# Nanobody substitutions against a Vagococcus DUF2187 domain-containing protein

Target, a DUF2187 domain-containing protein from Vagococcus: MIGVNKDNVELGEKYNCKTSLLEREFSGTIIAKYENTCIVELLSCAFEDSQKALEYNNRFVIGFNDLA

Starting nanobody binder, numbered sequentially: QVQLQESGGGLVAAGGSLRLSCAASGNTDGIGNMGWYRQAPGKERELVASILTLGVTHYADSVKGRFTISRDNAKNTVYLAMASLKPEDTAVYYCAANKLVYSGGSRRNARWEYYWGQGTQVTVSS

Predicted complex (target, then binder):
């Protein structure tokens, strides 16, 4: 199984994402890439995570292993 | 403004199946998570299932393996296929959605709006 890494993630592409900052997975768009992480701008998330997402300005630092 | 309209509820014998539908209309751009909650008499409303824009699903433990949520983004419609129904599934089922709304010009301010349907009764007889 080929893992998700910097070379197979593209800016503007959409992914389902995991973060310990939210209760459930969210969906978002890649807006920046770094060596081991990327910045994801939120598209959708669970009801109980919605206010928390606003507290983070709908942007999250996500490791490539947490993208699907 | 978004309106949610449920359909597909009714009376069914234990072991039977039903398929709920919920169509969103109005200003549907920015709709994110869609899903179903239910509320039985004397109980708190509980999440049954939800589905994100890219198809990630979540189910309550009590319905896993029996219920399937799906979504048609082109029609802004979510479906709940319910199989192997039990009397304890009896409840009013509410469609729910949230919508990410932006305001302001070159500097966006985002907020969530939340929408609920009026509910559809599901009754499972033994």
């Amino acid at each position: 199984m080929i893992g998700v890494n910097k070379d197979n993630v593209e800016l503007g592409e959409k992914y389902n994402c995991k973060t310990s900052l939210l209760e459930r997975e969210f969906s978002g768009t890649i807006i920046a890439k770094y060596e081991n992480t990327c910045i994801v701008e939120l598209l959708s998330c669970a009801f109980e995570d919605s206010q928390k997402a606003l507290e983070y300005n709908n942007r999250f630092v996500i490791g490539f292993n947490d993208l699907a | 403004q978004v309106q949610l309209q449920e359909s597909g509820g009714g009376l069914v014998a234990a072991g039977g199946s039903l398929r709920l539908s919920c169509a969103a209309s109005g200003n549907t751009d920015g709709i994110g998570n869609m899903g179903w909650y239910r509320q039985a008499p004397g109980k708190e409303r509980e999440l049954v299932a939800s589905i994100l824009t890219l198809g990630v699903t979540h189910y309550a433990d009590s319905v896993k393996g029996r219920f399937t949520i799906s979504r048609d983004n082109a029609k802004n419609t979510v479906y709940l296929a319910m199989a192997s129904l039990k009397p304890e599934d009896t409840a009013v089922y509410y469609c729910a959605a949230n919508k990410l709304v932006y305001s302001g010009g070159s500097r966006r301010n985002a907020r969530w709006e939340y929408y609920w349907g009026q509910g559809t009764q599901v009754t499972v007889s033994s």

All structures and binding changes described here are computed, and none has been checked by experiment.

## CDR2 and the target's strands

The first candidate carries L54N in CDR2 and is a poorer predicted binder than the starting design, which stays the incumbent. The binder's L54 lies against target K14, Y15, N16 and S27, all on strands. With asparagine, the complex cannot be modelled reliably. Even polar residues offer carbon surface to rest against, and leucine probably covers it better than a small amide.

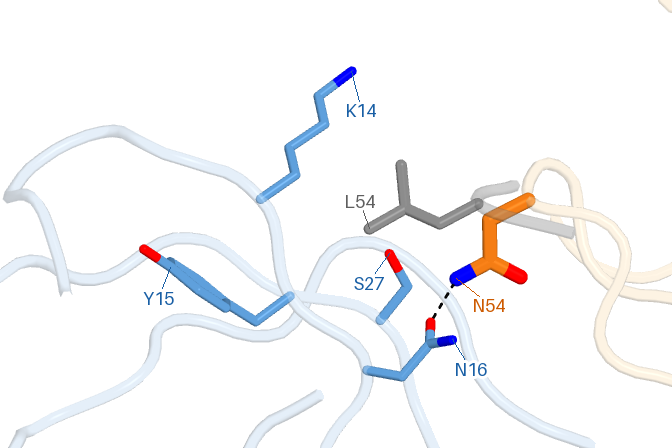
L54N beside target K14, Y15, N16 and S27, with the old side chain in gray, the new one in orange and target residues in blue. Here and below, any dashes link polar atoms that lie close in one sampled model; the discussion ignores those that don't recur across predictions.

At the same position, L54I is expected to reduce affinity. Isoleucine matches leucine in size and hydrophobicity, yet its placement on the strands is uncertain. It branches closer to the backbone, which suggests that shape matters here as well as nonpolar character. Leucine stays.

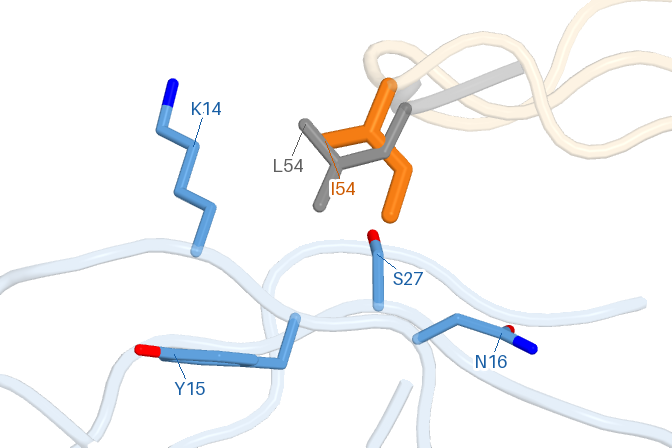
L54I with target K14, Y15, N16 and S27.

With L52H/L100T/Y114W, the modelled interface deteriorates sharply. In the incumbent, L52 of CDR2 rests on target F26 and C45. In CDR3, L100 only grazes target L42, L43 and N58, while Y114 meets target F47. The candidate has no dependable binding geometry. A polar histidine may suit the F26 and C45 patch poorly, but the three effects cannot be separated.

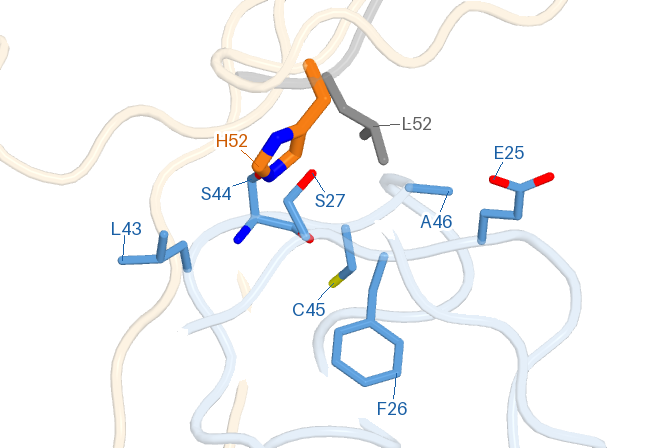
L52H, laid onto the earlier design's pose, near target F26, C45 and their neighbors.

N33F/L54I/H58A gives a poorer predicted binder, again with an uncertain orientation. It puts a bulky ring where N33 of CDR1 touches target C45, and removes the CDR2 histidine that lies against target R24 and hydrogen-bonds to it. Since L54I is unfavorable alone, the result says little about the other two substitutions. The starting design remains the incumbent.

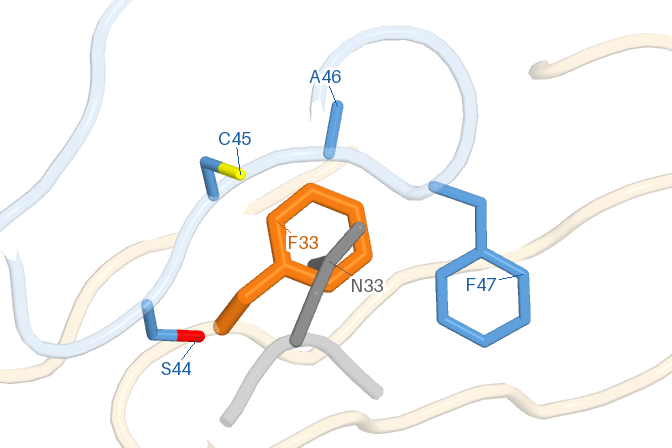
N33F with target S44, C45, A46 and F47.

## CDR3 and the target's helical surface

W112F leaves predicted affinity about the same. The binder's W112 covers target L42, C45, S50 and L54 and donates a hydrogen bond to the backbone of that serine. Phenylalanine loses the bond and the L42 contact but keeps the rest, while binder Y114 gains a hydrogen bond to target S50, which may compensate. The incumbent keeps its tryptophan.

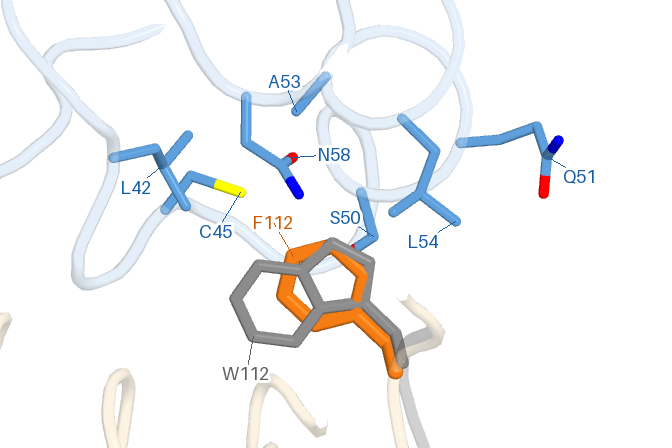
W112F among target residues including L42, C45, S50 and L54.

The W112L candidate is a much poorer predicted binder and is set aside. None of tryptophan's contacts can be confirmed, because the model finds no convincing placement. Phenylalanine also lacks the hydrogen-bond donor and is tolerated, so the likelier problem is the loss of a broad, flat ring.

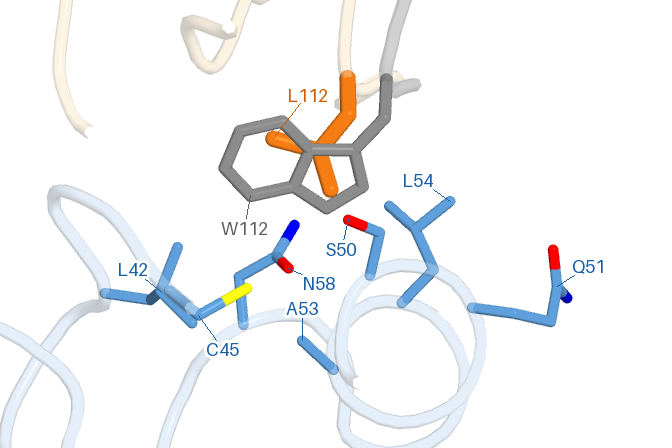
W112L with target L42, C45, S50, L54 and nearby residues.

## CDR1 and CDR2 around target S44 to F47

G32S, in CDR1, is expected to enhance affinity and becomes the incumbent. Glycine hardly reaches target S44, whereas serine settles against it. A small polar side chain plausibly fills the gap without crowding, and it may also steady the loop, since serine allows fewer backbone conformations than glycine.

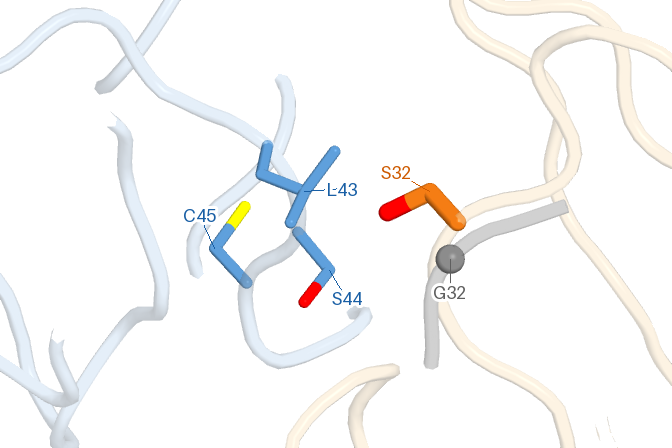
G32S with target L43, S44 and C45.

Adding N33T/T53S/A97S improves the modelled interface greatly, and all three are carried forward with S32. Binder T33 keeps asparagine's hydrogen bond to the backbone of target C45 and its contact with F47, though it no longer rests against C45. In CDR2, S53 retains threonine's hydrogen bonds to target S44 while shedding its close packing with L43 and S44. Position 97 in CDR3 only brushes target F47 before and after.

Slimmer side chains may let the same hydrogen bonds form with less strain. The contacts alone do not explain so large a gain, however, and no single substitution can take the credit.

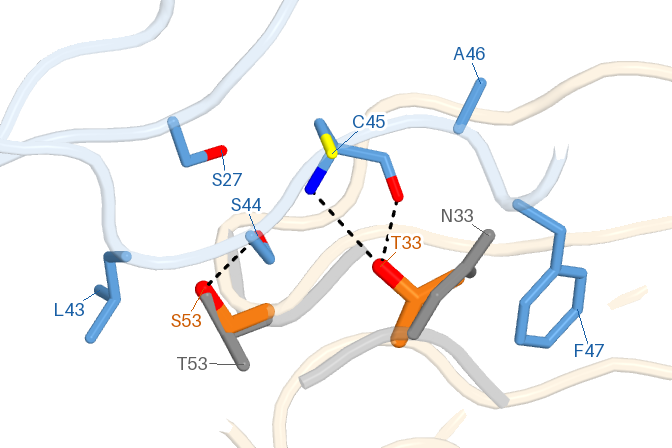
N33T and T53S with target residues including L43, S44, C45 and F47.

L52M is expected to reduce affinity substantially. The incumbent's L52 sits against target F26, S44 and C45, and methionine keeps these contacts while also reaching E25. Touching more of the target is therefore no guarantee of a better design. The longer, more flexible chain may fit less snugly or cost more to immobilize. Leucine is retained.

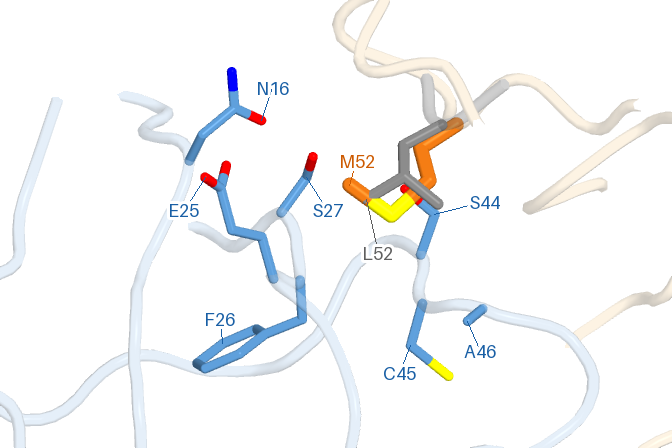
L52M with target E25, F26, S44, C45 and surrounding residues.

The modelled interface deteriorates markedly with G35T in CDR1. Glycine scarcely touches target F47, and threonine does make contact with the ring, but the binder shifts. Binder S32 loses both its contact with target S44 and the hydrogen bond it makes in the incumbent to the backbone of L43, while binder T33 comes away from F47. Glycine apparently leaves room that the target's ring needs, and it stays.

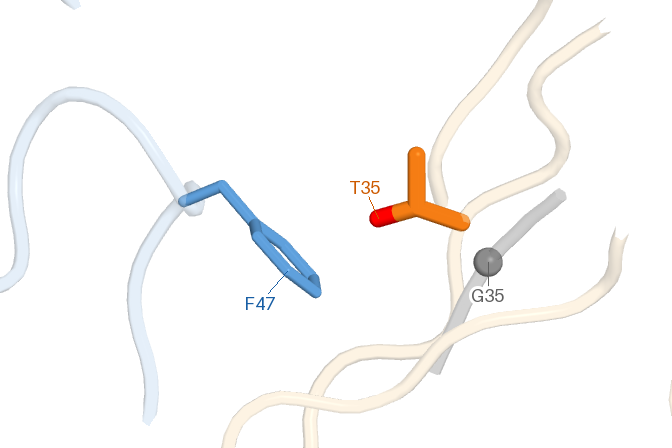
G35T beside target F47.

## CDR3 near target L54

M34V/L100Y/W112I yields a far poorer predicted binder. Position 34 in CDR1 stays at the fringe of target F47. Binder L100 touches target N58, and tyrosine extends from there to target L42 and L54 and hydrogen-bonds to the backbone of target S50. Meanwhile I112 meets target S50, Q51 and L54 but gives up L42, C45 and that same backbone bond.

The tyrosine thus takes over part of tryptophan's role, evidently without making up for the combined changes. Losing the ring at 112 is a plausible cause given W112L, though it is not isolated here. The incumbent stands.

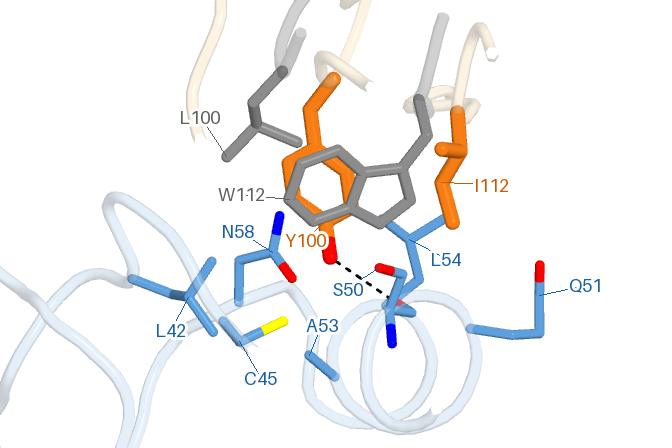
W112I and L100Y with target residues including L42, C45, S50, L54 and N58.

Predicted binding is essentially unchanged by R111Y. Arginine and tyrosine both merely skim target L54, so exchanging a positive charge for an aromatic ring probably has little to act on. The substitution is not adopted.

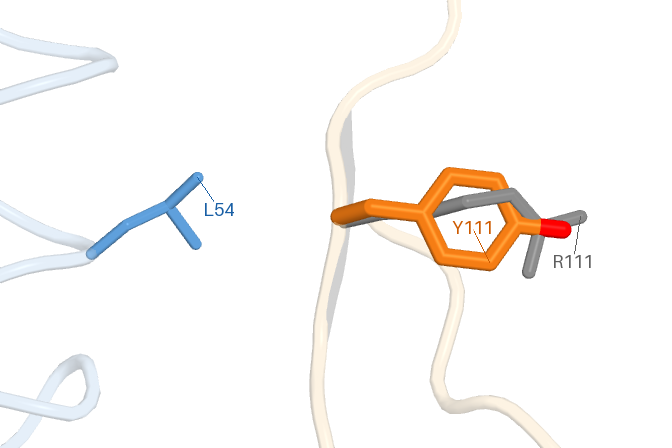
R111Y near target L54.

## The strand at target L43 and S44

S53G, in CDR2, is expected to reduce affinity. The binder's serine bonds to target S44 through both its backbone and its side chain, and glycine preserves only the backbone bond. Threonine and serine each supply a hydroxyl here, so its removal is the likely cost, perhaps along with added loop flexibility. S53 is kept.

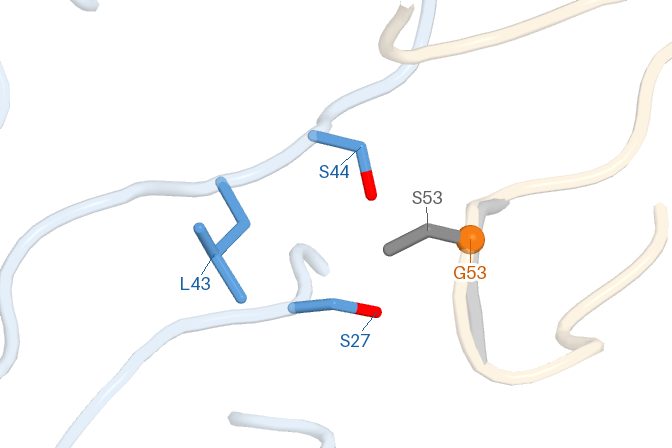
S53G with target S27, L43 and S44.

S32F makes a much poorer predicted binder than the incumbent. The CDR1 serine nestles against target S44 and hydrogen-bonds to the backbone of L43. Phenylalanine cannot make that bond and, despite its size, is left with only a glancing contact to S44. Together with G32S, this suggests a site suited to a small hydrogen-bonding side chain.

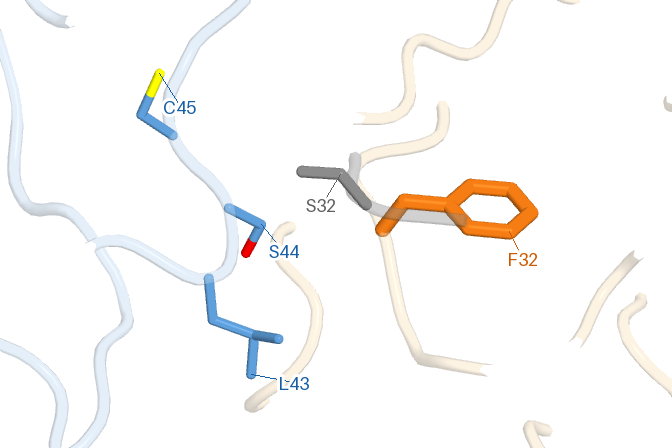
S32F with target L43, S44 and C45.

## CDR3 and CDR1 at the center and edge of the site

With R108G in CDR3, the modelled interface deteriorates, so arginine stays. Neither residue holds a lasting contact with the target, and the contacts therefore offer no explanation. An indirect effect on loop shape or overall charge is possible.

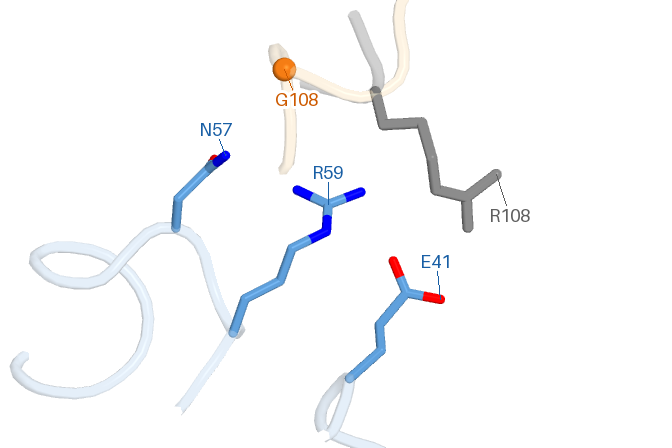
R108G with target E41, N57 and R59.

S32R/G35E/R108S is expected to reduce affinity severely, and its binding geometry is unresolved. It replaces the binder serine that bonds to the target's L43 backbone with a long, charged chain, puts an acid beside target F47, and changes the arginine that has no steady partner. All three positions have suffered from other single substitutions, so any of them could contribute. None is carried forward.

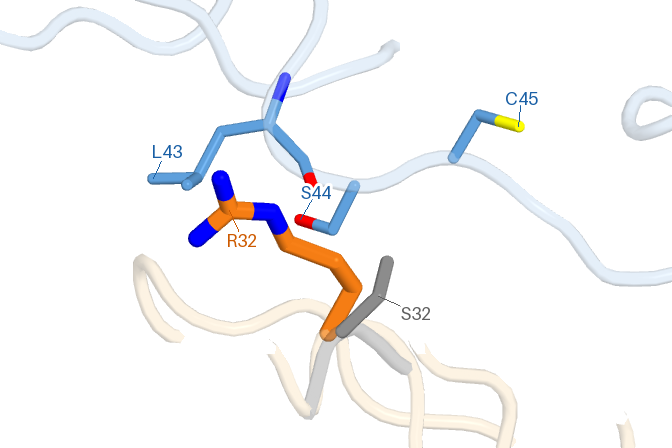
S32R, laid onto the earlier design's pose, with target L43, S44 and C45.

M34V/W112Y/Y114S is a far poorer predicted binder, with no trustworthy model of the complex. In the incumbent, W112 spans target L42, C45, S50 and L54, while M34 lightly touches target F47 and Y114 grazes target S50 and Q51. An aromatic ring at 112 does not safeguard this combination. Tyrosine's hydroxyl may fit badly, or the other substitutions may disturb the nanobody's loops. The incumbent is unchanged.

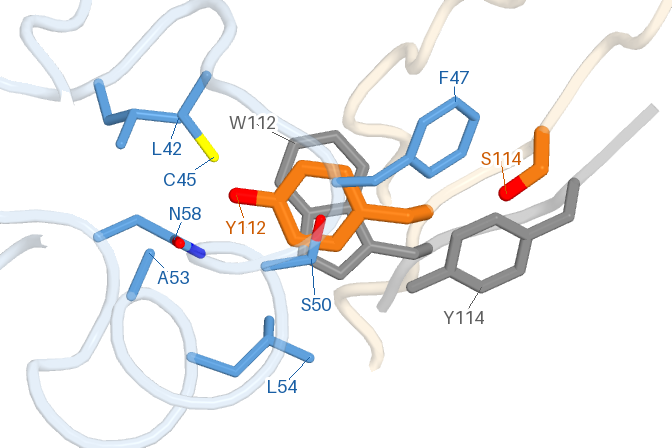
W112Y and Y114S with target residues including L42, C45, F47, S50 and L54.

## The resulting interface

The best design overall carries G32S/N33T/T53S/A97S. It is a far better predicted binder than the starting nanobody, and its interface is modelled with confidence.

Its sequence: QVQLQESGGGLVAAGGSLRLSCAASGNTDGISTMGWYRQAPGKERELVASILSLGVTHYADSVKGRFTISRDNAKNTVYLAMASLKPEDTAVYYCASNKLVYSGGSRRNARWEYYWGQGTQVTVSS

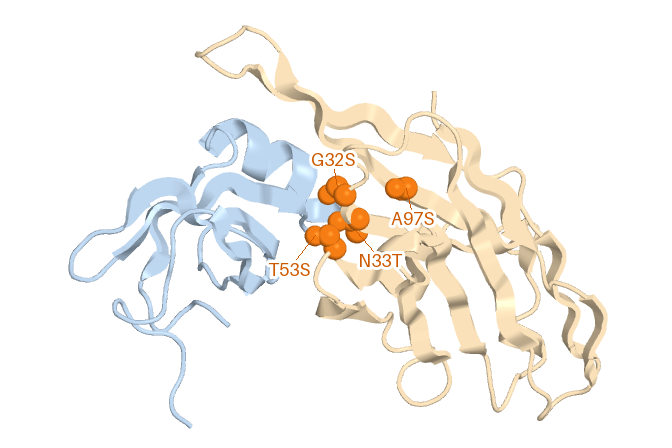
The whole final complex, with the target in pale blue, the binder in pale orange and side chains that differ from the start as orange spheres.

Along target L43 to C45, the predictions favor small hydroxyl-bearing residues. Binder S32 bonds to the L43 backbone, S53 to S44, and T33 to the C45 backbone. Target F47 is surrounded by binder T33, Y37, L47, S50 and N98, with N98 also bonding to target S50. Glycine at binder position 35 appears to leave the necessary space for that ring.

On the target's strands, the predictions favor leucine at binder position 52, against F26, S44 and C45, and at 54, against K14, Y15, N16 and S27. Binder V56 meets target N16 and E25, and H58 bonds to target R24, though neither is varied alone. The patch formed by target L42, C45, S50 and L54 prefers a broad ring at binder position 112, either tryptophan or phenylalanine, with binder L100 alongside on target N58.

The predictions disfavor bulk at binder positions 32 and 35, loss of the hydroxyl at 53, leucine at 112, and even conservative replacements for the leucines at 52 and 54. They also caution against glycine at 108, despite that position's lack of steady contact. Overall, they favor side chains that fit closely and preserve the existing hydrogen bonds over those that simply reach more of the target.